# An antibody Fv against a DUF2288 domain-containing protein

The starting design is an antibody Fv that sits across helices and strands of its target, a DUF2288 domain-containing protein. The structures and outcomes here are all computational, so each change in binding is predicted rather than measured.

Target: MSSPQSPEEIKAKLNLETSRIHWHELQTYYARGQVVRVAPELDLLNVAAQLAADNKAQFEHWMSGGQVGEVAPDLARAWYDRNAELWAVVIAPWVLVQDRSGERLH

Starting design, numbered sequentially along each chain: VH: QVQLVQSGAEVKKPGASVKVSCKASGYTFTSPYISWVRQAPGQGLEWMGWINPYSGETNYAQKLQGRVTMTTDTSTSTAYMELRSLRSDDTAVYYCARGRSFFPSLLGLWGRGTLVTVSS VL: DIQMTQSPSSVSASVGDRVTITCRASQGIYLFLAWYQQKPGKAPKLLIYAADSLESGVPSRFSGSGSGTDFTLTISSLQPEDFATYYCQQLFDYPLTFGGGTKVEIK

Heavy-chain Phe29 and Phe102 cover a hydrophobic patch around target Val36, Met63 and Trp94, while heavy-chain Ser31, Tyr33 and Pro104 meet target Glu70. Heavy-chain Phe103 and light-chain Phe32 lie against target Tyr30 and Ala31. Light-chain Asp52 and Asp93 form salt bridges with target Arg32 and Arg77, respectively. Each step modifies the best design so far, called the parent.

## Step 1: heavy-chain Leu29 and Phe32, light-chain Lys30

The heavy chain takes leucine in place of Phe29, on the hydrophobic patch, and phenylalanine in place of Pro32, which grazes target Glu70. Lysine goes in place of light-chain Tyr30, which hydrogen-bonds to target Thr28.

The calculation strongly disfavors the set and finds no reliable pose. Leucine may underfill the patch, but the substitutions cannot be separated.

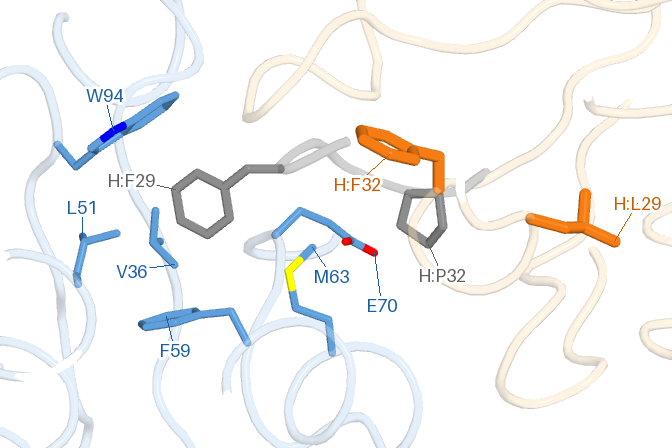
Heavy-chain Leu29 and Phe32 on the parent's pose near target Phe59, Met63, Glu70 and Trp94, with old side chains gray, new ones orange and target residues blue. These views use one predicted model apiece and draw its polar contacts as dashes; some don't hold up in repeat predictions, and the text doesn't count them.

## Step 2: heavy-chain Asn54 and Gly101, light-chain Ala32

The heavy chain gets asparagine in place of Tyr54, which touches target Met63 and Ser64, and glycine in place of Ser101, beside target Gly33. Alanine goes in place of light-chain Phe32, against target Tyr30 and Ala31.

The modelled interaction gets much weaker, and its geometry is uncertain. Removing both rings plausibly costs too much packing.

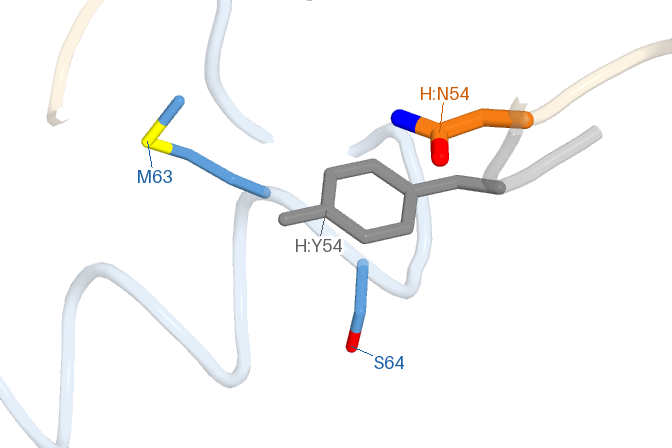
Asparagine in place of heavy-chain Tyr54, with target Met63 and Ser64.

## Step 3: heavy-chain Leu103, light-chain Ile31 and Leu32

Leucine goes in place of both heavy-chain Phe103 and light-chain Phe32, which share target Tyr30 and Ala31. Isoleucine goes in place of light-chain Leu31, which skims target Thr28 and Ala31.

This combination is predicted to strengthen binding and becomes the parent. Both leucines keep the rings' partners, isoleucine settles on target Ala31, and heavy-chain Trp50 takes over from Pro104 at target Pro73. Aliphatic side chains may fit this helix more snugly.

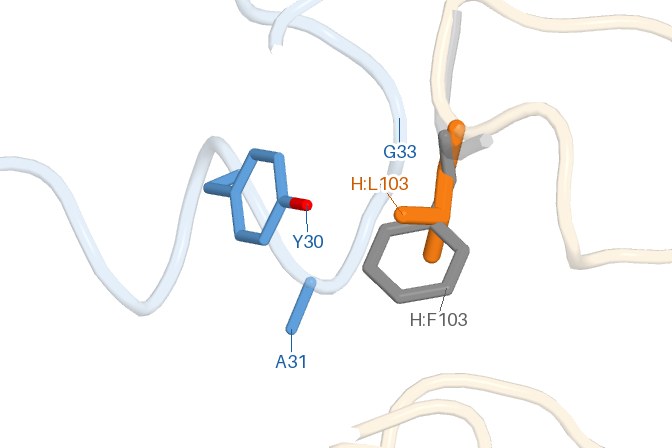
Leucine in place of heavy-chain Phe103, with target Tyr30, Ala31 and Gly33.

## Step 4: heavy-chain Ala31, light-chain Phe50 and Tyr93

Alanine goes in place of heavy-chain Ser31, now hydrogen-bonded to target Glu70. The light chain takes phenylalanine in place of Ala50, against target Ala31, and tyrosine in place of Asp93, the partner of target Arg77.

Affinity is expected to fall sharply, and no dependable pose emerges. The new side chains cannot reproduce the hydrogen bond or salt bridge, and phenylalanine may crowd the helix.

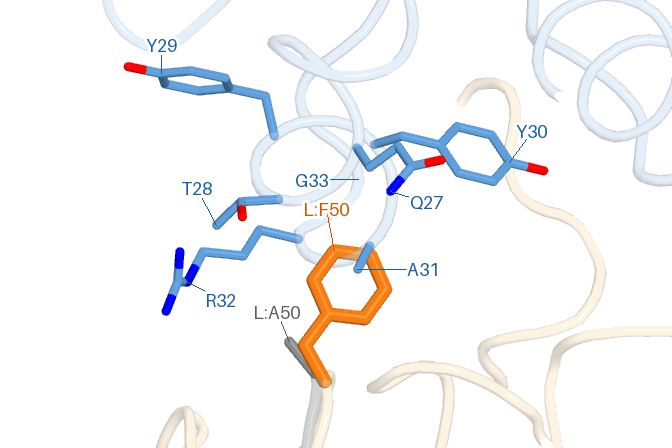
Phenylalanine in place of light-chain Ala50, overlaid on the parent's pose beside target Gln27 to Gly33.

## Step 5: heavy-chain Gly101, light-chain Thr30

Glycine goes in place of heavy-chain Ser101, next to target Gly33, and threonine in place of light-chain Tyr30, which contacts target Gln27 and Thr28.

The calculation favors the pair, and both carry forward. Threonine meets target Tyr80. Heavy-chain Arg100 gains a hydrogen bond to the backbone of target Arg32, which loses its salt bridge with light-chain Asp52. Glycine may let the loop adjust, and it seems unlikely to explain step 2 by itself.

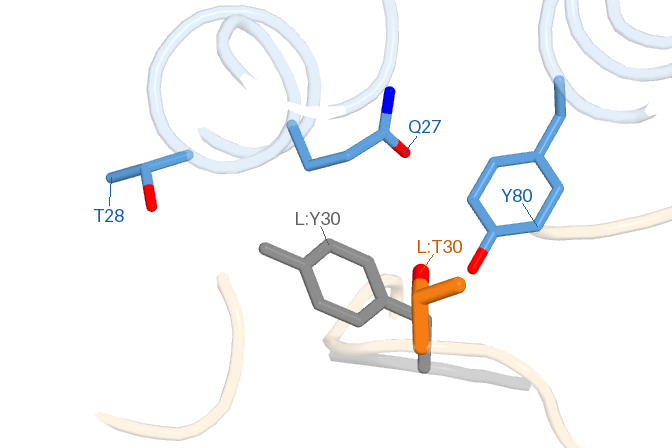
Threonine in place of light-chain Tyr30, with target Gln27, Thr28 and Tyr80.

## Step 6: heavy-chain Ile30, Asn31 and Val102

The heavy chain takes isoleucine in place of Thr30, which brushes target Met63, asparagine in place of Ser31, at target Glu70, and valine in place of Phe102, on the hydrophobic patch.

Predicted binding weakens. Isoleucine reaches the patch, but asparagine finds no steady partner. Valine keeps a backbone hydrogen bond to target Gly33 while losing target Val36, Met63 and Gly69, probably because it is too short.

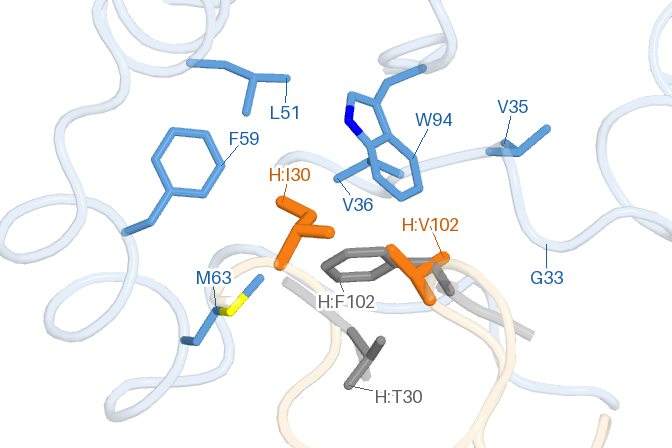
Heavy-chain Val102 and Ile30, with target Gly33, Val36, Phe59, Met63 and Trp94.

## Step 7: heavy-chain Leu53 and Ala104

The heavy chain receives leucine in place of Pro53, which has no stable target contact, and alanine in place of Pro104, against target Glu70.

The modelled interaction is essentially unchanged, so the parent stays. Leucine remains unengaged. Alanine, whose backbone NH proline lacks, hydrogen-bonds to target Glu70, but heavy-chain Ser31 and Tyr33 lose their bonds to it, perhaps cancelling the gain.

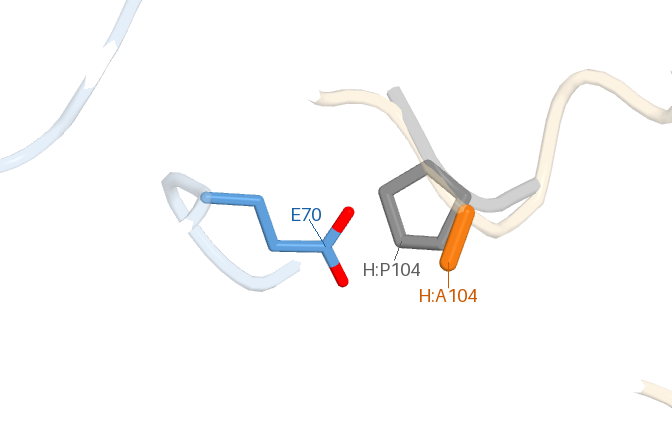
Alanine in place of heavy-chain Pro104, with target Glu70.

## Step 8: heavy-chain Asn54 and Phe103, light-chain Leu31

The heavy chain gets asparagine in place of Tyr54, on target Met63 and Ser64, and phenylalanine in place of Leu103, on target Tyr30 and Ala31. Leucine goes in place of light-chain Ile31, on target Thr28 and Ala31.

These substitutions are expected to reduce affinity greatly. Asparagine hydrogen-bonds to the backbone of target Met63, and the restored residues keep their partners. However, light-chain Leu32 loses target Tyr30 and heavy-chain Glu57 approaches target Asp74, suggesting poorer packing and charge repulsion.

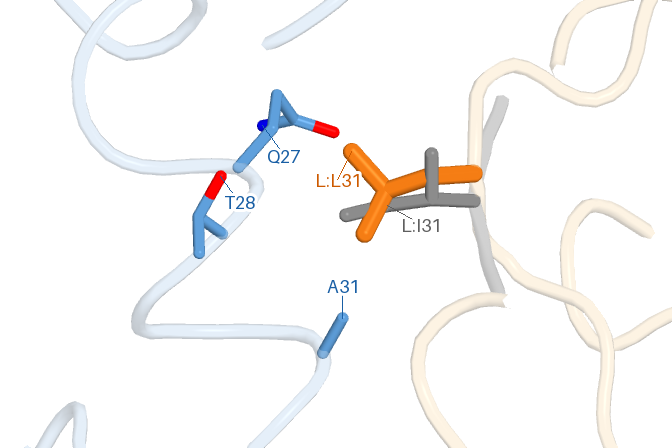
Leucine in place of light-chain Ile31, with target Gln27, Thr28 and Ala31.

## Step 9: heavy-chain Ile27, light-chain Tyr92

Isoleucine goes in place of heavy-chain Tyr27, which rests on target Lys56 and Glu60, and tyrosine in place of light-chain Phe92, on target Arg77.

The calculation shows no clear preference, and neither is kept. Isoleucine disengages, while tyrosine stays on target Arg77 and adds a backbone hydrogen bond. Heavy-chain Phe29 picks up target Lys56, so neighbors may compensate at this edge.

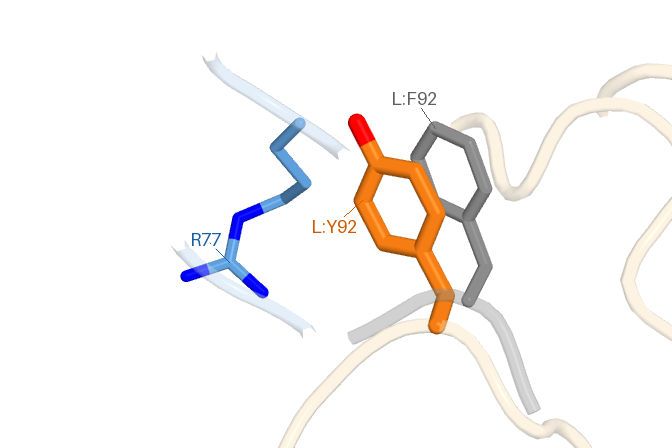
Tyrosine in place of light-chain Phe92, with target Arg77.

## Step 10: heavy-chain Lys54, light-chain Thr53 and Glu94

Lysine goes in place of heavy-chain Tyr54, on target Met63 and Ser64. The light chain takes threonine in place of Ser53, hydrogen-bonded to target Arg32, and glutamate in place of Tyr94, on target Pro73.

Predicted affinity holds level, and the parent stands. Lysine retains target Ser64 and threonine preserves the hydrogen bond. Glutamate only grazes target Pro73, but heavy-chain Pro104 now touches it, possibly offsetting the loss.

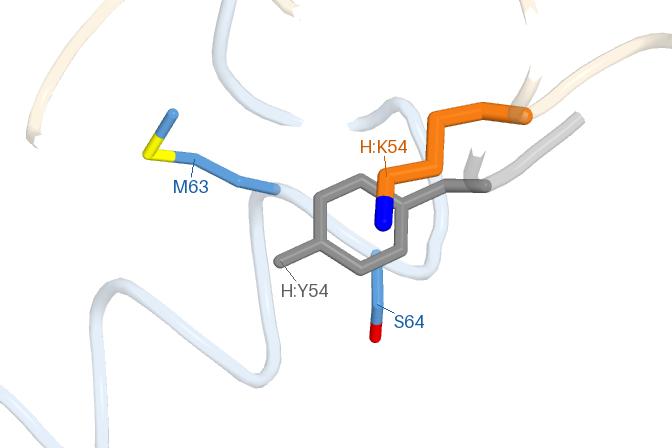
Lysine in place of heavy-chain Tyr54, with target Met63 and Ser64.

## Step 11: heavy-chain Gly31 and Tyr104, light-chain Arg32

At target Glu70, the heavy chain takes glycine in place of Ser31 and tyrosine in place of Pro104. Arginine goes in place of light-chain Leu32, on target Tyr30 and Ala31.

The variant is heavily disfavored by the calculation, despite new hydrogen bonds from tyrosine's backbone to target Glu70 and from arginine to target Tyr30. Glycine loses contact, and heavy-chain Phe29 leaves target Trp94. Burying arginine's charge may also be costly.

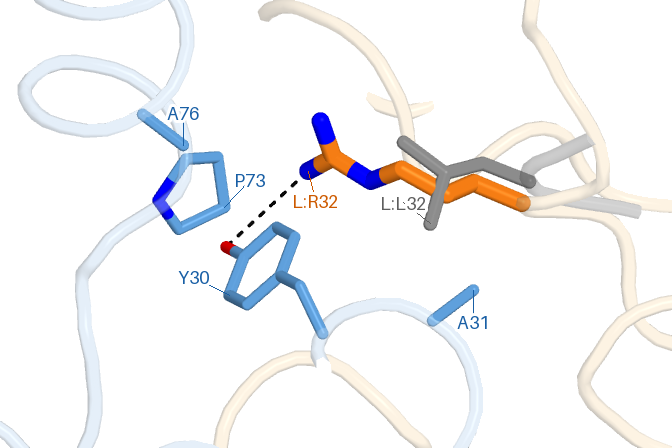
Arginine in place of light-chain Leu32, with target Tyr30, Ala31, Pro73 and Ala76.

## Step 12: heavy-chain Asn54 and Asp100, light-chain Asp30

The heavy chain receives asparagine in place of Tyr54, on target Met63 and Ser64, and aspartate in place of Arg100, bonded to the target Arg32 backbone. Aspartate also goes in place of light-chain Thr30, on target Tyr80.

The modelled interaction gets weaker. Light-chain Asp30 hydrogen-bonds to target Tyr80, but asparagine loses target Met63 and heavy-chain Asp100 loses the backbone bond, probably because a carboxylate cannot donate to a carbonyl.

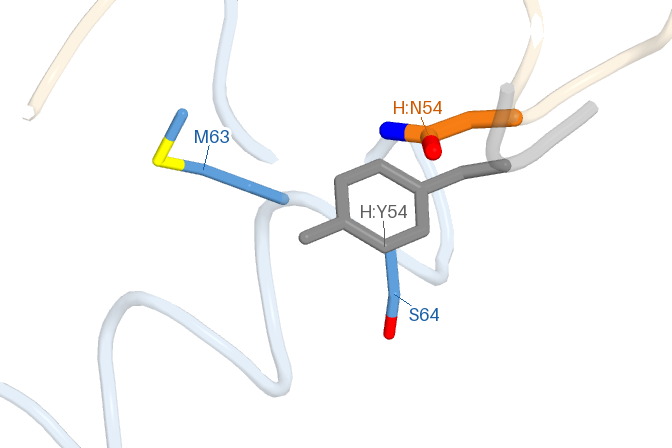
Asparagine in place of heavy-chain Tyr54, with target Met63 and Ser64.

## Step 13: heavy-chain Val31 and Val106

Valine goes in place of both heavy-chain Ser31, bonded to target Glu70, and heavy-chain Leu106, in faint contact with target Ala31.

The pair is predicted to weaken binding substantially. Neither valine holds a contact, heavy-chain Phe29 loses target Trp94, and heavy-chain Arg100 loses its backbone partner. Branched side chains may unsettle these loops.

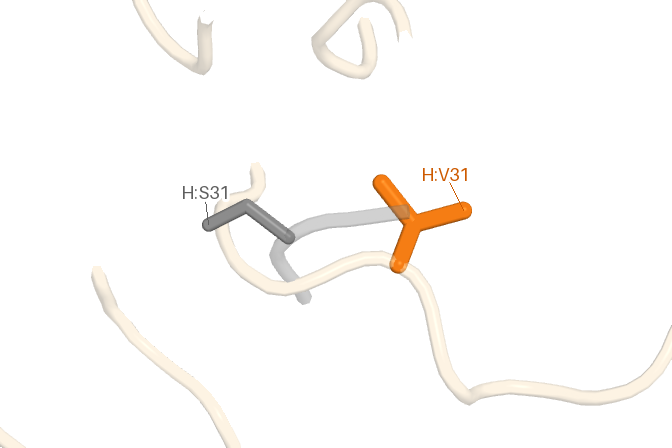
Valine in place of heavy-chain Ser31, with the parent overlaid on the new pose and no target residue close enough to draw.

## Step 14: heavy-chain Asp33, Ser101 and His102

The heavy chain takes aspartate in place of Tyr33, bonded to target Glu70, serine in place of Gly101, near target Gly33, and histidine in place of Phe102, on the hydrophobic patch.

Expected affinity drops steeply, with no trustworthy pose. Aspartate could repel target Glu70, and polar histidine may suit the patch poorly.

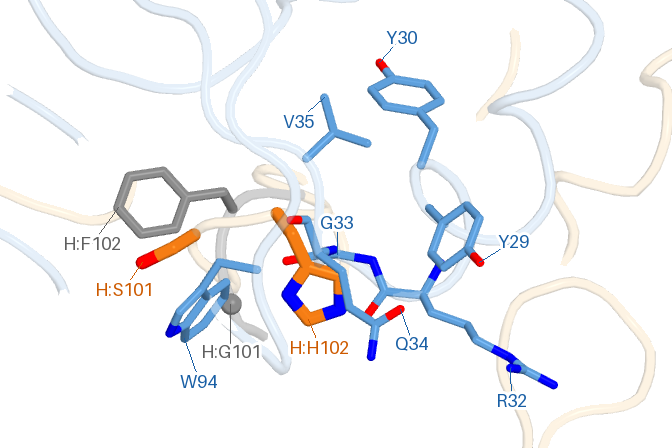
Heavy-chain His102 and Ser101, overlaid on the parent's pose near target Arg32, Gly33, Val35 and Trp94.

## Step 15: heavy-chain Leu53 and Ala104, light-chain Phe96

The heavy chain again gets leucine in place of the unengaged Pro53 and alanine in place of Pro104, at target Glu70. Phenylalanine goes in place of light-chain Leu96, which has no lasting target contact.

The set is expected to enhance affinity and becomes the parent. Alanine's backbone bonds to target Glu70 as heavy-chain Tyr33 lets go, and phenylalanine reaches target Pro73. Only phenylalanine distinguishes this from the neutral step 7, so in this background it earns the credit, likely through ring packing against proline.

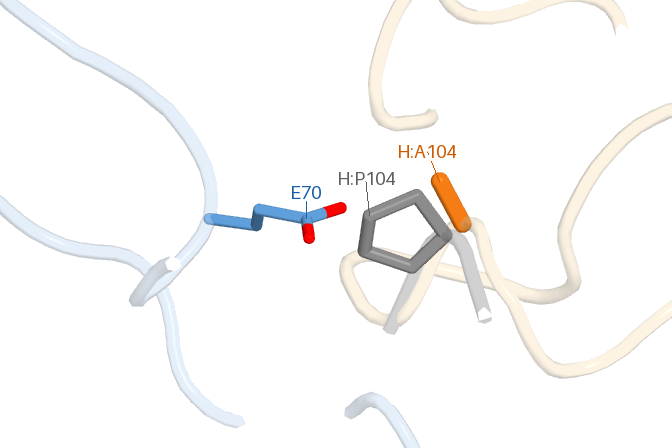
Alanine in place of heavy-chain Pro104, with target Glu70.

## Step 16: heavy-chain Asn27 and Ile103, light-chain Ile30

The heavy chain takes asparagine in place of Tyr27, on target Lys56, and isoleucine in place of Leu103, on target Tyr30 and Ala31. Isoleucine also goes in place of light-chain Thr30, now only skimming target Tyr80.

The calculation disfavors this by a wide margin. Both isoleucines make contact, though asparagine hardly reaches target Lys56 and heavy-chain Ser31 leaves target Glu70. The contacts do not explain so large a drop.

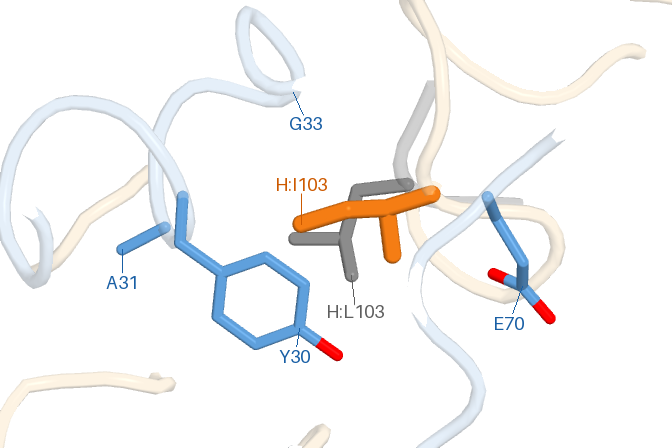
Isoleucine in place of heavy-chain Leu103, with target Tyr30, Ala31, Gly33 and Glu70.

## Step 17: heavy-chain Ile30 and Pro100, light-chain His94

The heavy chain gets isoleucine in place of Thr30, near target Met63, and proline in place of Arg100, bonded to the target Arg32 backbone. Histidine goes in place of light-chain Tyr94, on target Pro73.

Modelled binding gets weaker. Histidine keeps target Pro73, but proline cannot supply the hydrogen bond. Isoleucine meets target Trp94 while heavy-chain Phe29 loses it, as in step 6, suggesting displacement rather than added packing.

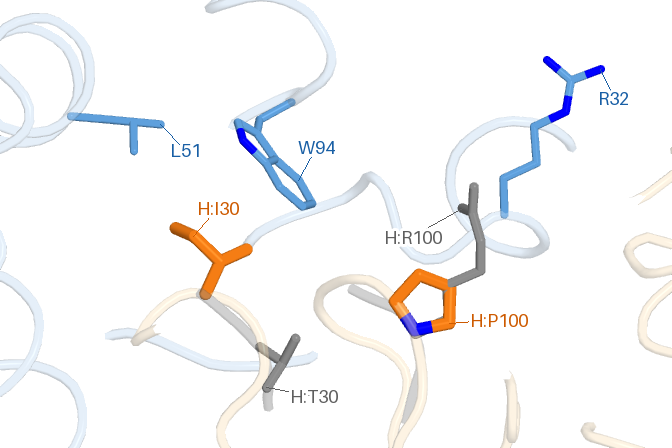
Heavy-chain Pro100 and Ile30, with target Arg32, Leu51 and Trp94.

## The resulting design

The best design overall comes from step 15 and carries the substitutions of steps 3, 5 and 15. Its interface is modelled with confidence, and it is predicted to bind far more strongly than the start.

Final design: VH: QVQLVQSGAEVKKPGASVKVSCKASGYTFTSPYISWVRQAPGQGLEWMGWINLYSGETNYAQKLQGRVTMTTDTSTSTAYMELRSLRSDDTAVYYCARGRGFLASLLGLWGRGTLVTVSS VL: DIQMTQSPSSVSASVGDRVTITCRASQGITILLAWYQQKPGKAPKLLIYAADSLESGVPSRFSGSGSGTDFTLTISSLQPEDFATYYCQQLFDYPFTFGGGTKVEIK

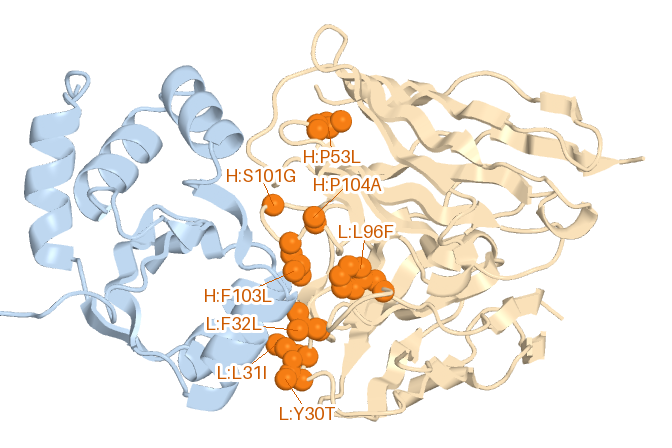
The whole final complex, target pale blue and binder pale orange, with side chains that differ from the start as orange spheres.

## What this target wants from a binder

The predictions favor large hydrophobic rings at heavy-chain 29 and 102, over the patch around target Met63 and Trp94. At target Tyr30 and Ala31, they favor the aliphatic trio of heavy-chain Leu103 with light-chain Ile31 and Leu32. The best-isolated gain is light-chain Phe96 against target Pro73.

The preferred polar contacts join heavy-chain Ser31 and the Ala104 backbone to target Glu70, heavy-chain Arg100 to the target Arg32 backbone, and light-chain Asp93 to target Arg77. Every variant replacing heavy-chain Ser31 is disfavored, yet steps 7 and 9 lose its hydrogen bond without penalty, so its size and shape may matter too.

The predictions argue against smaller or polar residues on the hydrophobic patch, acids near target Glu70, replacing heavy-chain Arg100, and asparagine at heavy-chain 54, where lysine appears tolerated. These warnings rest on combined substitutions, so none convicts a single residue.